# Mutating a minibinder against YceD

The target is the large ribosomal RNA subunit accumulation protein YceD from Desulfurobacteriaceae.

Target sequence: MKRKINLNEVTDKEPIKVDTEIQPSLLELPKEEVVSSTPFKLHIEVYKKPVGYDIYGRIEGEVELICSRCNKSFKEKMRKSFYYQLMPTSEITGGEIKAGDLDVKFADSDALDLAEVVKEQVLLNLPLKPLCDEQCQVPDVPFEEGSIEEDKRWEKLKTFKDKLKEKEK

Starting binder: SGEFRRLFNKIKRRDKGIIRTFELLYSNYKKQGMEEEMRELKEKFVEFLMNRFGLSEREARRIVEELAARQ

All structures and outcomes below are computed predictions, untested by experiment.

## I11→L

In the starting design, I11 on the binder's first helix rests against target L128. Should I11→L be made, predicted recognition of the target deteriorates sharply, so the starting design remains the current lead. The mutant cannot be placed reliably on the target, which leaves its contacts unknown. Leucine matches isoleucine in size but branches differently, suggesting that shape matters here.

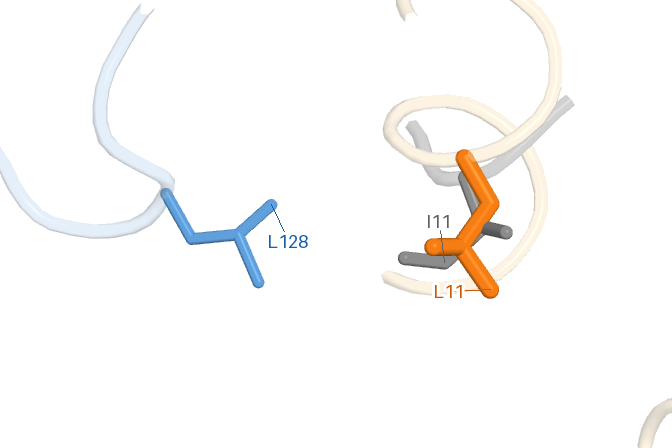
I11→L near target L128, with the mutant laid onto the starting pose, the old side chain in gray, the new in orange and the target in blue. These views use one predicted model apiece and draw its polar contacts as dashes; the text goes by what most predictions agree on, which may be fewer bonds.

## I18→K

Binder I18, on the second helix, touches target L102. I18→K is expected to raise affinity, and this mutant becomes the current lead. The lysine still touches L102, hydrogen-bonds to its backbone and forms a salt bridge with target D103. The pose shifts too: binder L25 moves from target I92 to F106, and binder F45 meets L102. Lysine probably suits this loop because it offers a charged tip where a hydrophobic residue sits beside an acidic one.

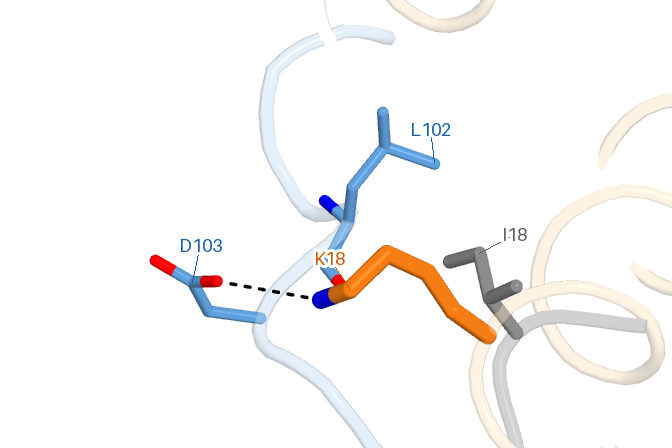
I18→K with target L102 and D103.

## F48→L

On the binder's third helix, F48 only grazes target L102. If the binder receives F48→L, it is predicted to bind more strongly, and the mutation joins I18→K in the current lead. The leucine settles against L102, which binder T21 now reaches as well. The smaller side chain may let the binder fit more closely around this target residue.

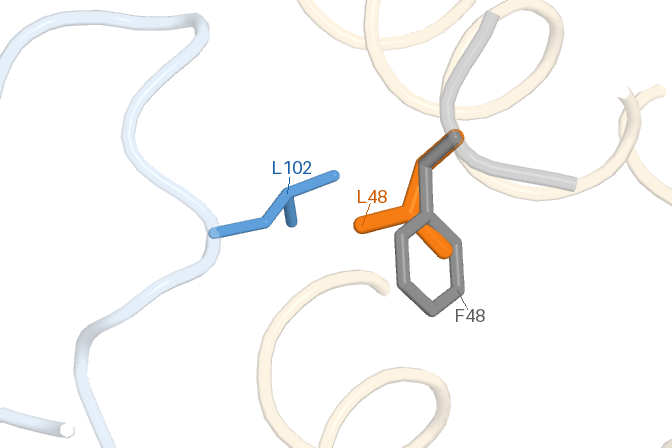
F48→L beside target L102.

## R14→W

R14, on the binder's first helix, forms a salt bridge with target E33, lies against L123 and L126, and hydrogen-bonds to the backbone of L126 and P127. With R14→W, modelled affinity falls, and the current lead keeps arginine. Tryptophan touches all those residues plus target L128, but makes none of the polar bonds. Among other changes, binder I11 loses L128 while binder L7 gains it. The bulky ring may disturb the neighboring packing.

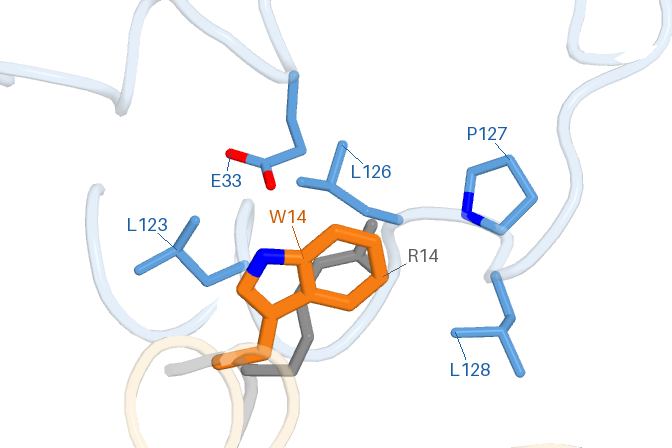
R14→W among target E33, L123, L126, P127 and L128.

## R14→F

Phenylalanine now replaces the same binder arginine, the partner of target E33 and the L126–P127 backbone. Should R14→F be made, predicted recognition continues essentially unaltered, and the current lead stands. The ring lies against target E33, L126 and L128, and its own backbone hydrogen-bonds to that of target L124. Binder K10 takes up a salt bridge with E33, and binder I11 keeps its contact. Together these may offset the loss of arginine's bonds.

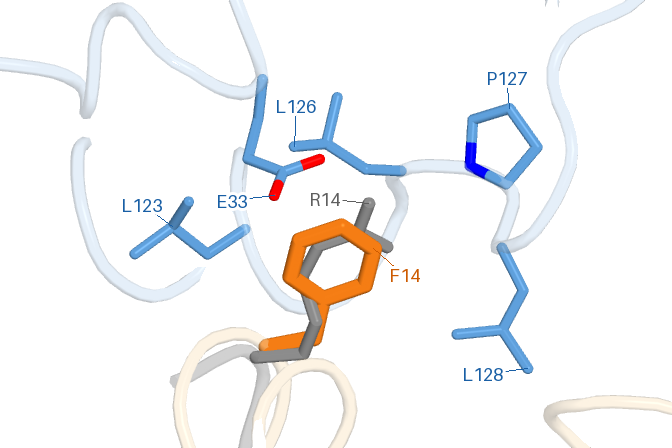
R14→F among target E33, L123, L126, P127 and L128.

## F45→L

Binder F45, on the third helix, sits against target L102. F45→L is expected to leave affinity roughly intact and is not carried forward. Leucine maintains the contact, although binder K18 loses its hydrogen bond to the L102 backbone. Neither that bond nor an aromatic ring at position 45 seems essential.

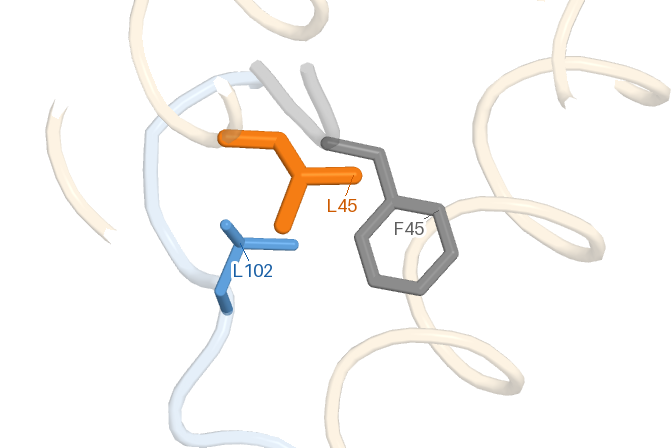
F45→L beside target L102.

## T21→N

On the binder's second helix, T21 touches target L102 and F106 and hydrogen-bonds to the backbone of V104, in a strand. If the binder carries T21→N, it is predicted to bind far less strongly, so threonine stays. Asparagine preserves the hydrogen bond and the F106 contact but gives up L102. Binder L25 also loses F106, and binder N28 loses its hydrogen bond to the backbone of target I92. Hydrogen bonding alone seems insufficient, and threonine's compact shape and methyl group probably matter too.

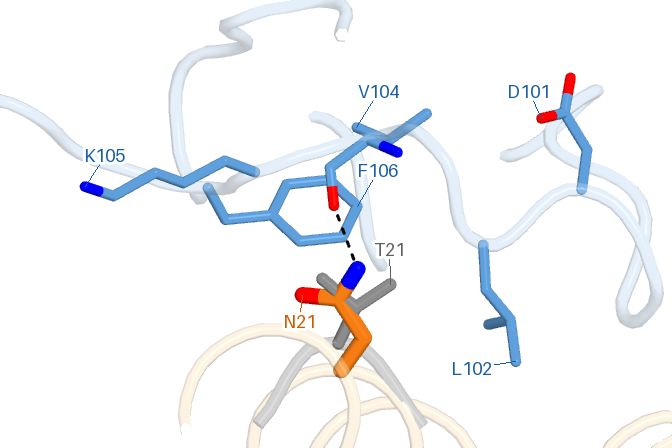
T21→N with target L102, V104, F106 and their neighbors.

## K18→I

This mutation restores the binder's original isoleucine in place of the lysine that engages target L102 and D103. With K18→I, computed affinity falls steeply, and the current lead retains lysine. Isoleucine touches L102 but can form neither the salt bridge nor the side-chain hydrogen bond. Binder T21 and L41 lose L102, and binder L25 loses target F106, suggesting that lysine also helps seat the surrounding interface.

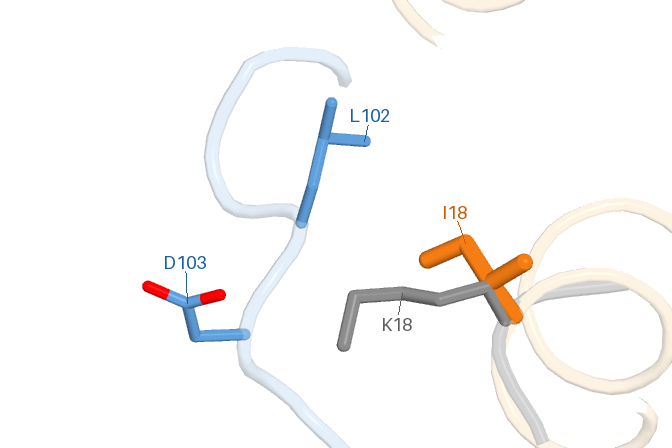
K18→I with target L102 and D103.

## E37→P

Binder E37, early in the third helix, just brushes target A99. Should E37→P be made, recognition is predicted to stay about the same, and the current lead is unchanged. Proline makes no lasting target contact. There is probably little interaction to lose, and proline tends to be less disruptive near the start of a helix than in its middle.

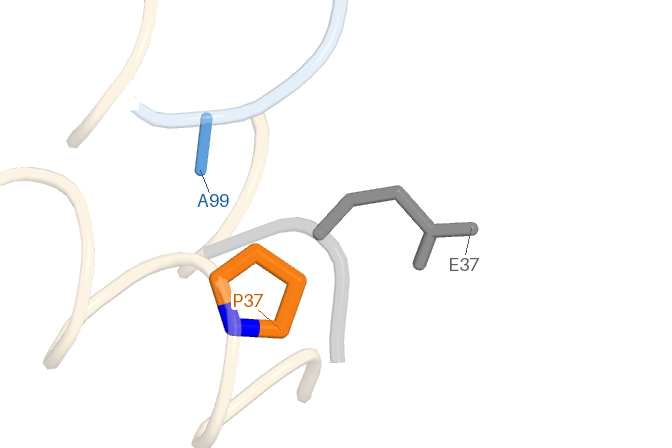
E37→P near target A99.

## K18→L

Leucine is tried in place of binder K18, which bonds to target D103 and the backbone of L102. K18→L is expected to lower affinity greatly and is set aside. Only the packing against L102 survives at this position, and binder L25 again loses target F106. A new salt bridge between binder R13 and target E32 does not make up the difference. Leucine and isoleucine fare alike, which points to lysine's charged tip as the useful feature.

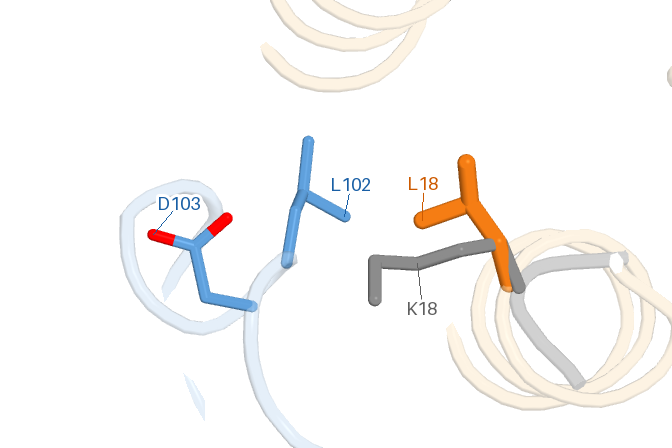
K18→L with target L102 and D103.

## T21→I

Binder T21 holds the backbone of target V104 while touching L102 and F106. If it is changed by T21→I, the binder is predicted to bind much less strongly, and the current lead keeps threonine. Isoleucine has no hydroxyl and retains only the F106 contact. The pose shifts, binder K18 parts from target D103, and binder L24 and L25 leave F106. Taken with the asparagine mutant, this suggests a site that needs both a hydrogen bond and a snug fit.

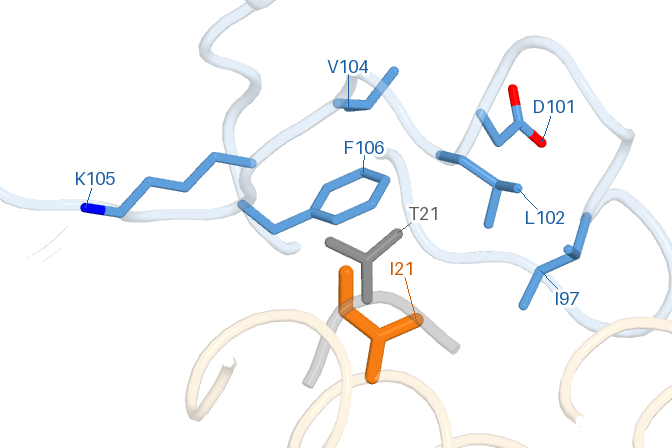
T21→I with target I97, L102, V104, F106 and their neighbors.

## L48→W

In the current lead, binder L48 nestles against target L102. With L48→W, modelled affinity drops sharply, so leucine remains. Tryptophan makes only glancing contact with L102, and a new hydrogen bond from binder R52 to the backbone of target L124 does not compensate. Both aromatic residues seen here meet L102 poorly, so the space probably suits a smaller aliphatic side chain.

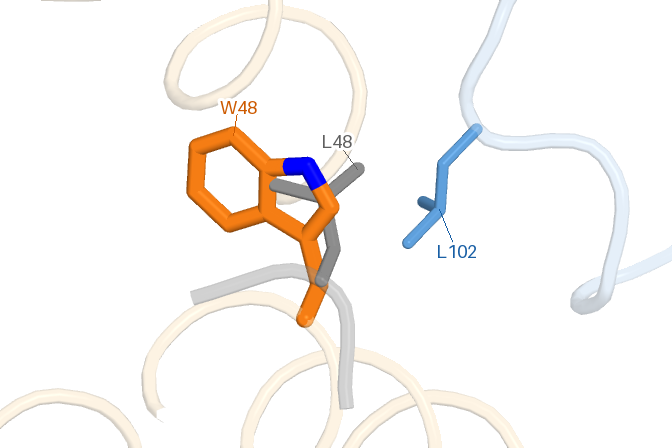
L48→W beside target L102.

## K10→E

K10, on the binder's first helix, leans on target L128 and hydrogen-bonds to its backbone. Should K10→E be made, predicted recognition is largely unaffected, and the current lead stays as it is. Glutamate loses those contacts and puts a negative charge near target E33. Both changes look unfavorable, so the contacts do not explain this tolerance.

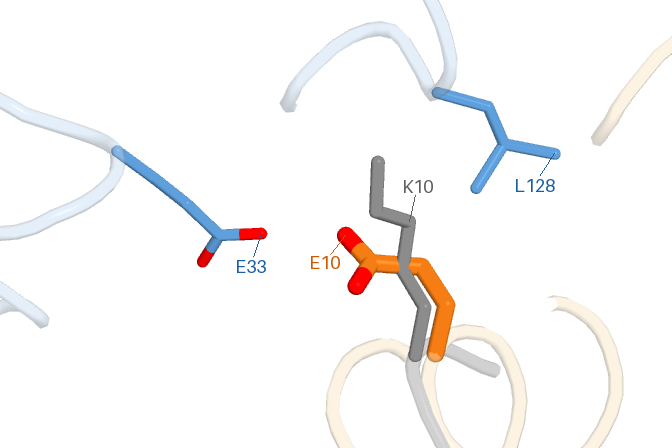
K10→E with target E33 and L128.

## L41→W

Binder L41, on the third helix, meets the target loop at A99 and L102. L41→W is expected to lower affinity and is not kept. Tryptophan holds on to L102 but loses A99, and binder T21 slips off L102. The large ring may keep the loop from lying closely against the binder.

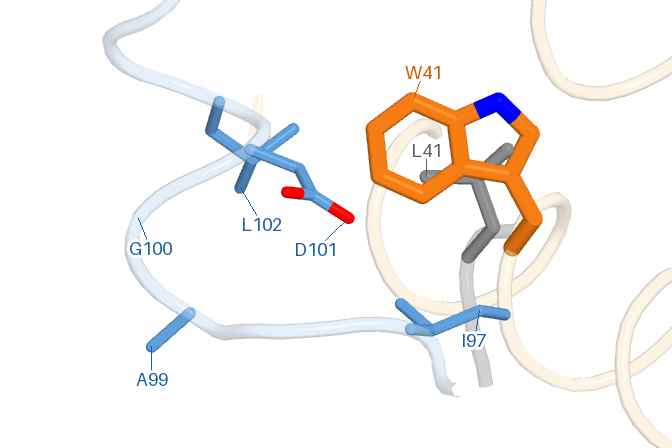
L41→W with target I97, A99, G100, D101 and L102.

## R14→I

Isoleucine replaces binder R14, which reaches target E33, L123, L126 and P127. If the binder carries R14→I, it is predicted to bind far more weakly, so arginine stays. Isoleucine touches only E33 and L123. Binder K10 forms a salt bridge with E33, as in the phenylalanine mutant, so that bridge alone cannot rescue a substitution here. As with tryptophan, binder I11 loses target L128. Position 14 seems to need enough reach to meet L126 without unsettling I11.

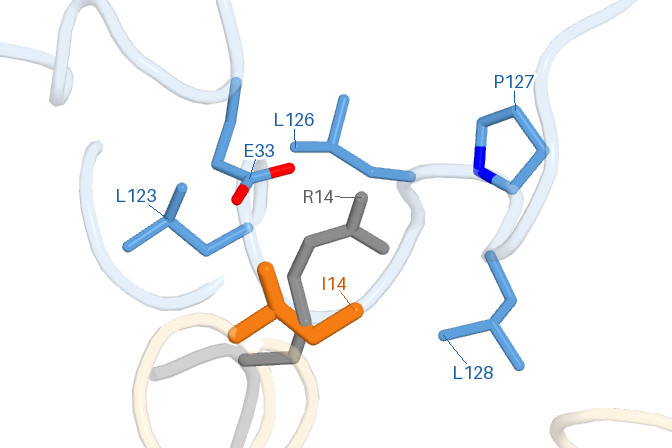
R14→I among target E33, L123, L126, P127 and L128.

## R52→Q

R52, on the binder's third helix, rests against L124 in a target helix. With R52→Q, predicted affinity rises, and the mutation enters the current lead alongside I18→K and F48→L. Glutamine keeps the packing and adds a hydrogen bond to the L124 backbone, while binder K18 loses its bond to the backbone of target L102. The shorter side chain plausibly places its amide at a better distance for bonding to L124.

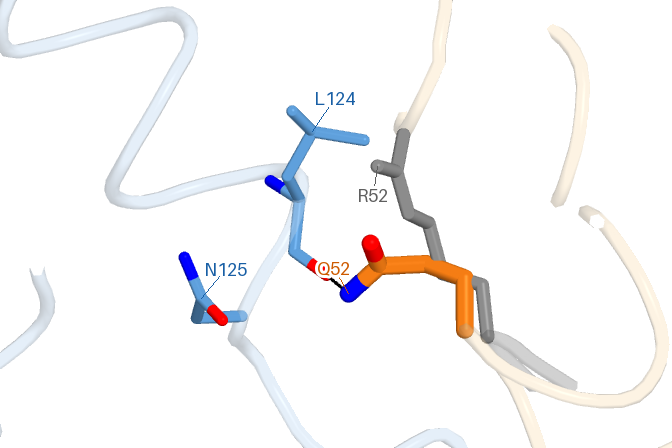
R52→Q with target L124 and N125.

## F45→W

Binder F45 is part of the cluster around target L102. Should F45→W be made, recognition is predicted to deteriorate, and the current lead keeps phenylalanine. Tryptophan still touches L102, but binder T21 and L41 no longer do. Since the smaller leucine is tolerated here, excess bulk is the likely problem.

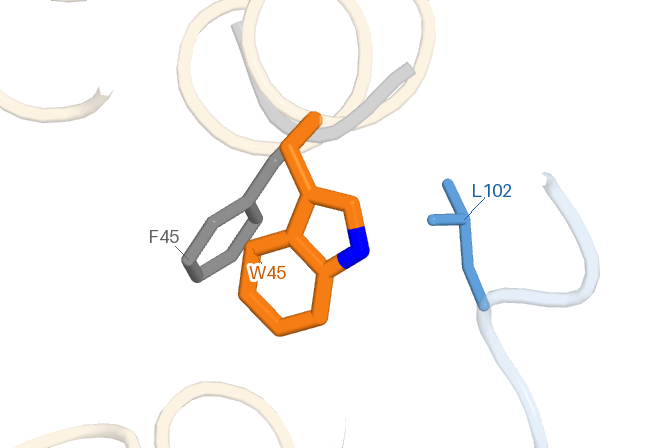
F45→W beside target L102.

## K16→A

K16, on the binder's second helix, has no persistent contact with the target. K16→A is expected to leave affinity about where it is and is not adopted. Alanine makes no stable contact either, consistent with a position outside the interface.

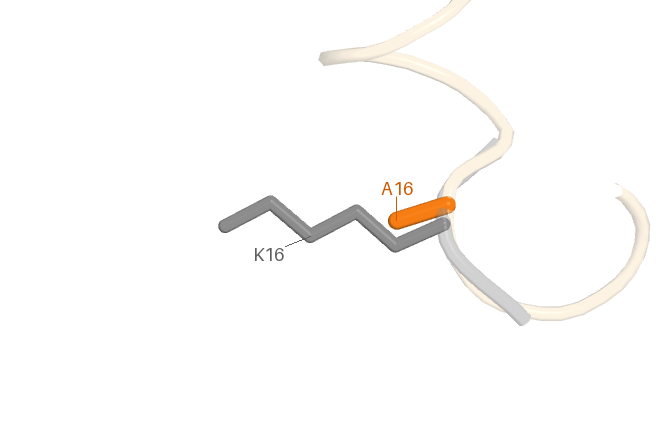
K16→A, with no target residue close enough to be drawn.

## What YceD wants from a binder

The best design overall carries I18→K, F48→L and R52→Q. It is predicted to bind far better than the starting design, with a confidently modelled interface.

Final binder: SGEFRRLFNKIKRRDKGKIRTFELLYSNYKKQGMEEEMRELKEKFVELLMNQFGLSEREARRIVEELAARQ

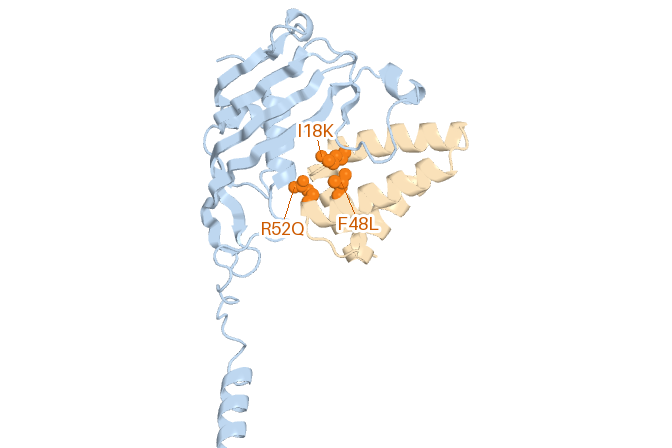
The whole final complex, with the target in pale blue, the binder in pale orange and the side chains that differ from the start as orange spheres.

The predictions favor a binder that grips two regions of the target. Along target L102 to F106, they favor lysine at binder position 18 to pair with target D103, and threonine at 21 to combine close packing with a hydrogen bond to the target's V104 backbone. Target L102 is best surrounded by hydrophobic side chains of moderate size: leucine at binder positions 41 and 48, and phenylalanine or leucine at 45.

Around target L123 to L128 and nearby E33, they favor isoleucine at binder position 11, arginine or phenylalanine at 14, and glutamine at 52 to reach the target's L124 backbone. Binder positions 10, 16 and 37 each tolerate the one substitution tried.

The predictions disfavor replacing binder K18 with a purely hydrophobic residue, T21 with asparagine or isoleucine, I11 with leucine, or R14 with isoleucine. They also disfavor tryptophan at 14, 41, 45 and 48, where a close fit appears to matter more than added hydrophobic surface.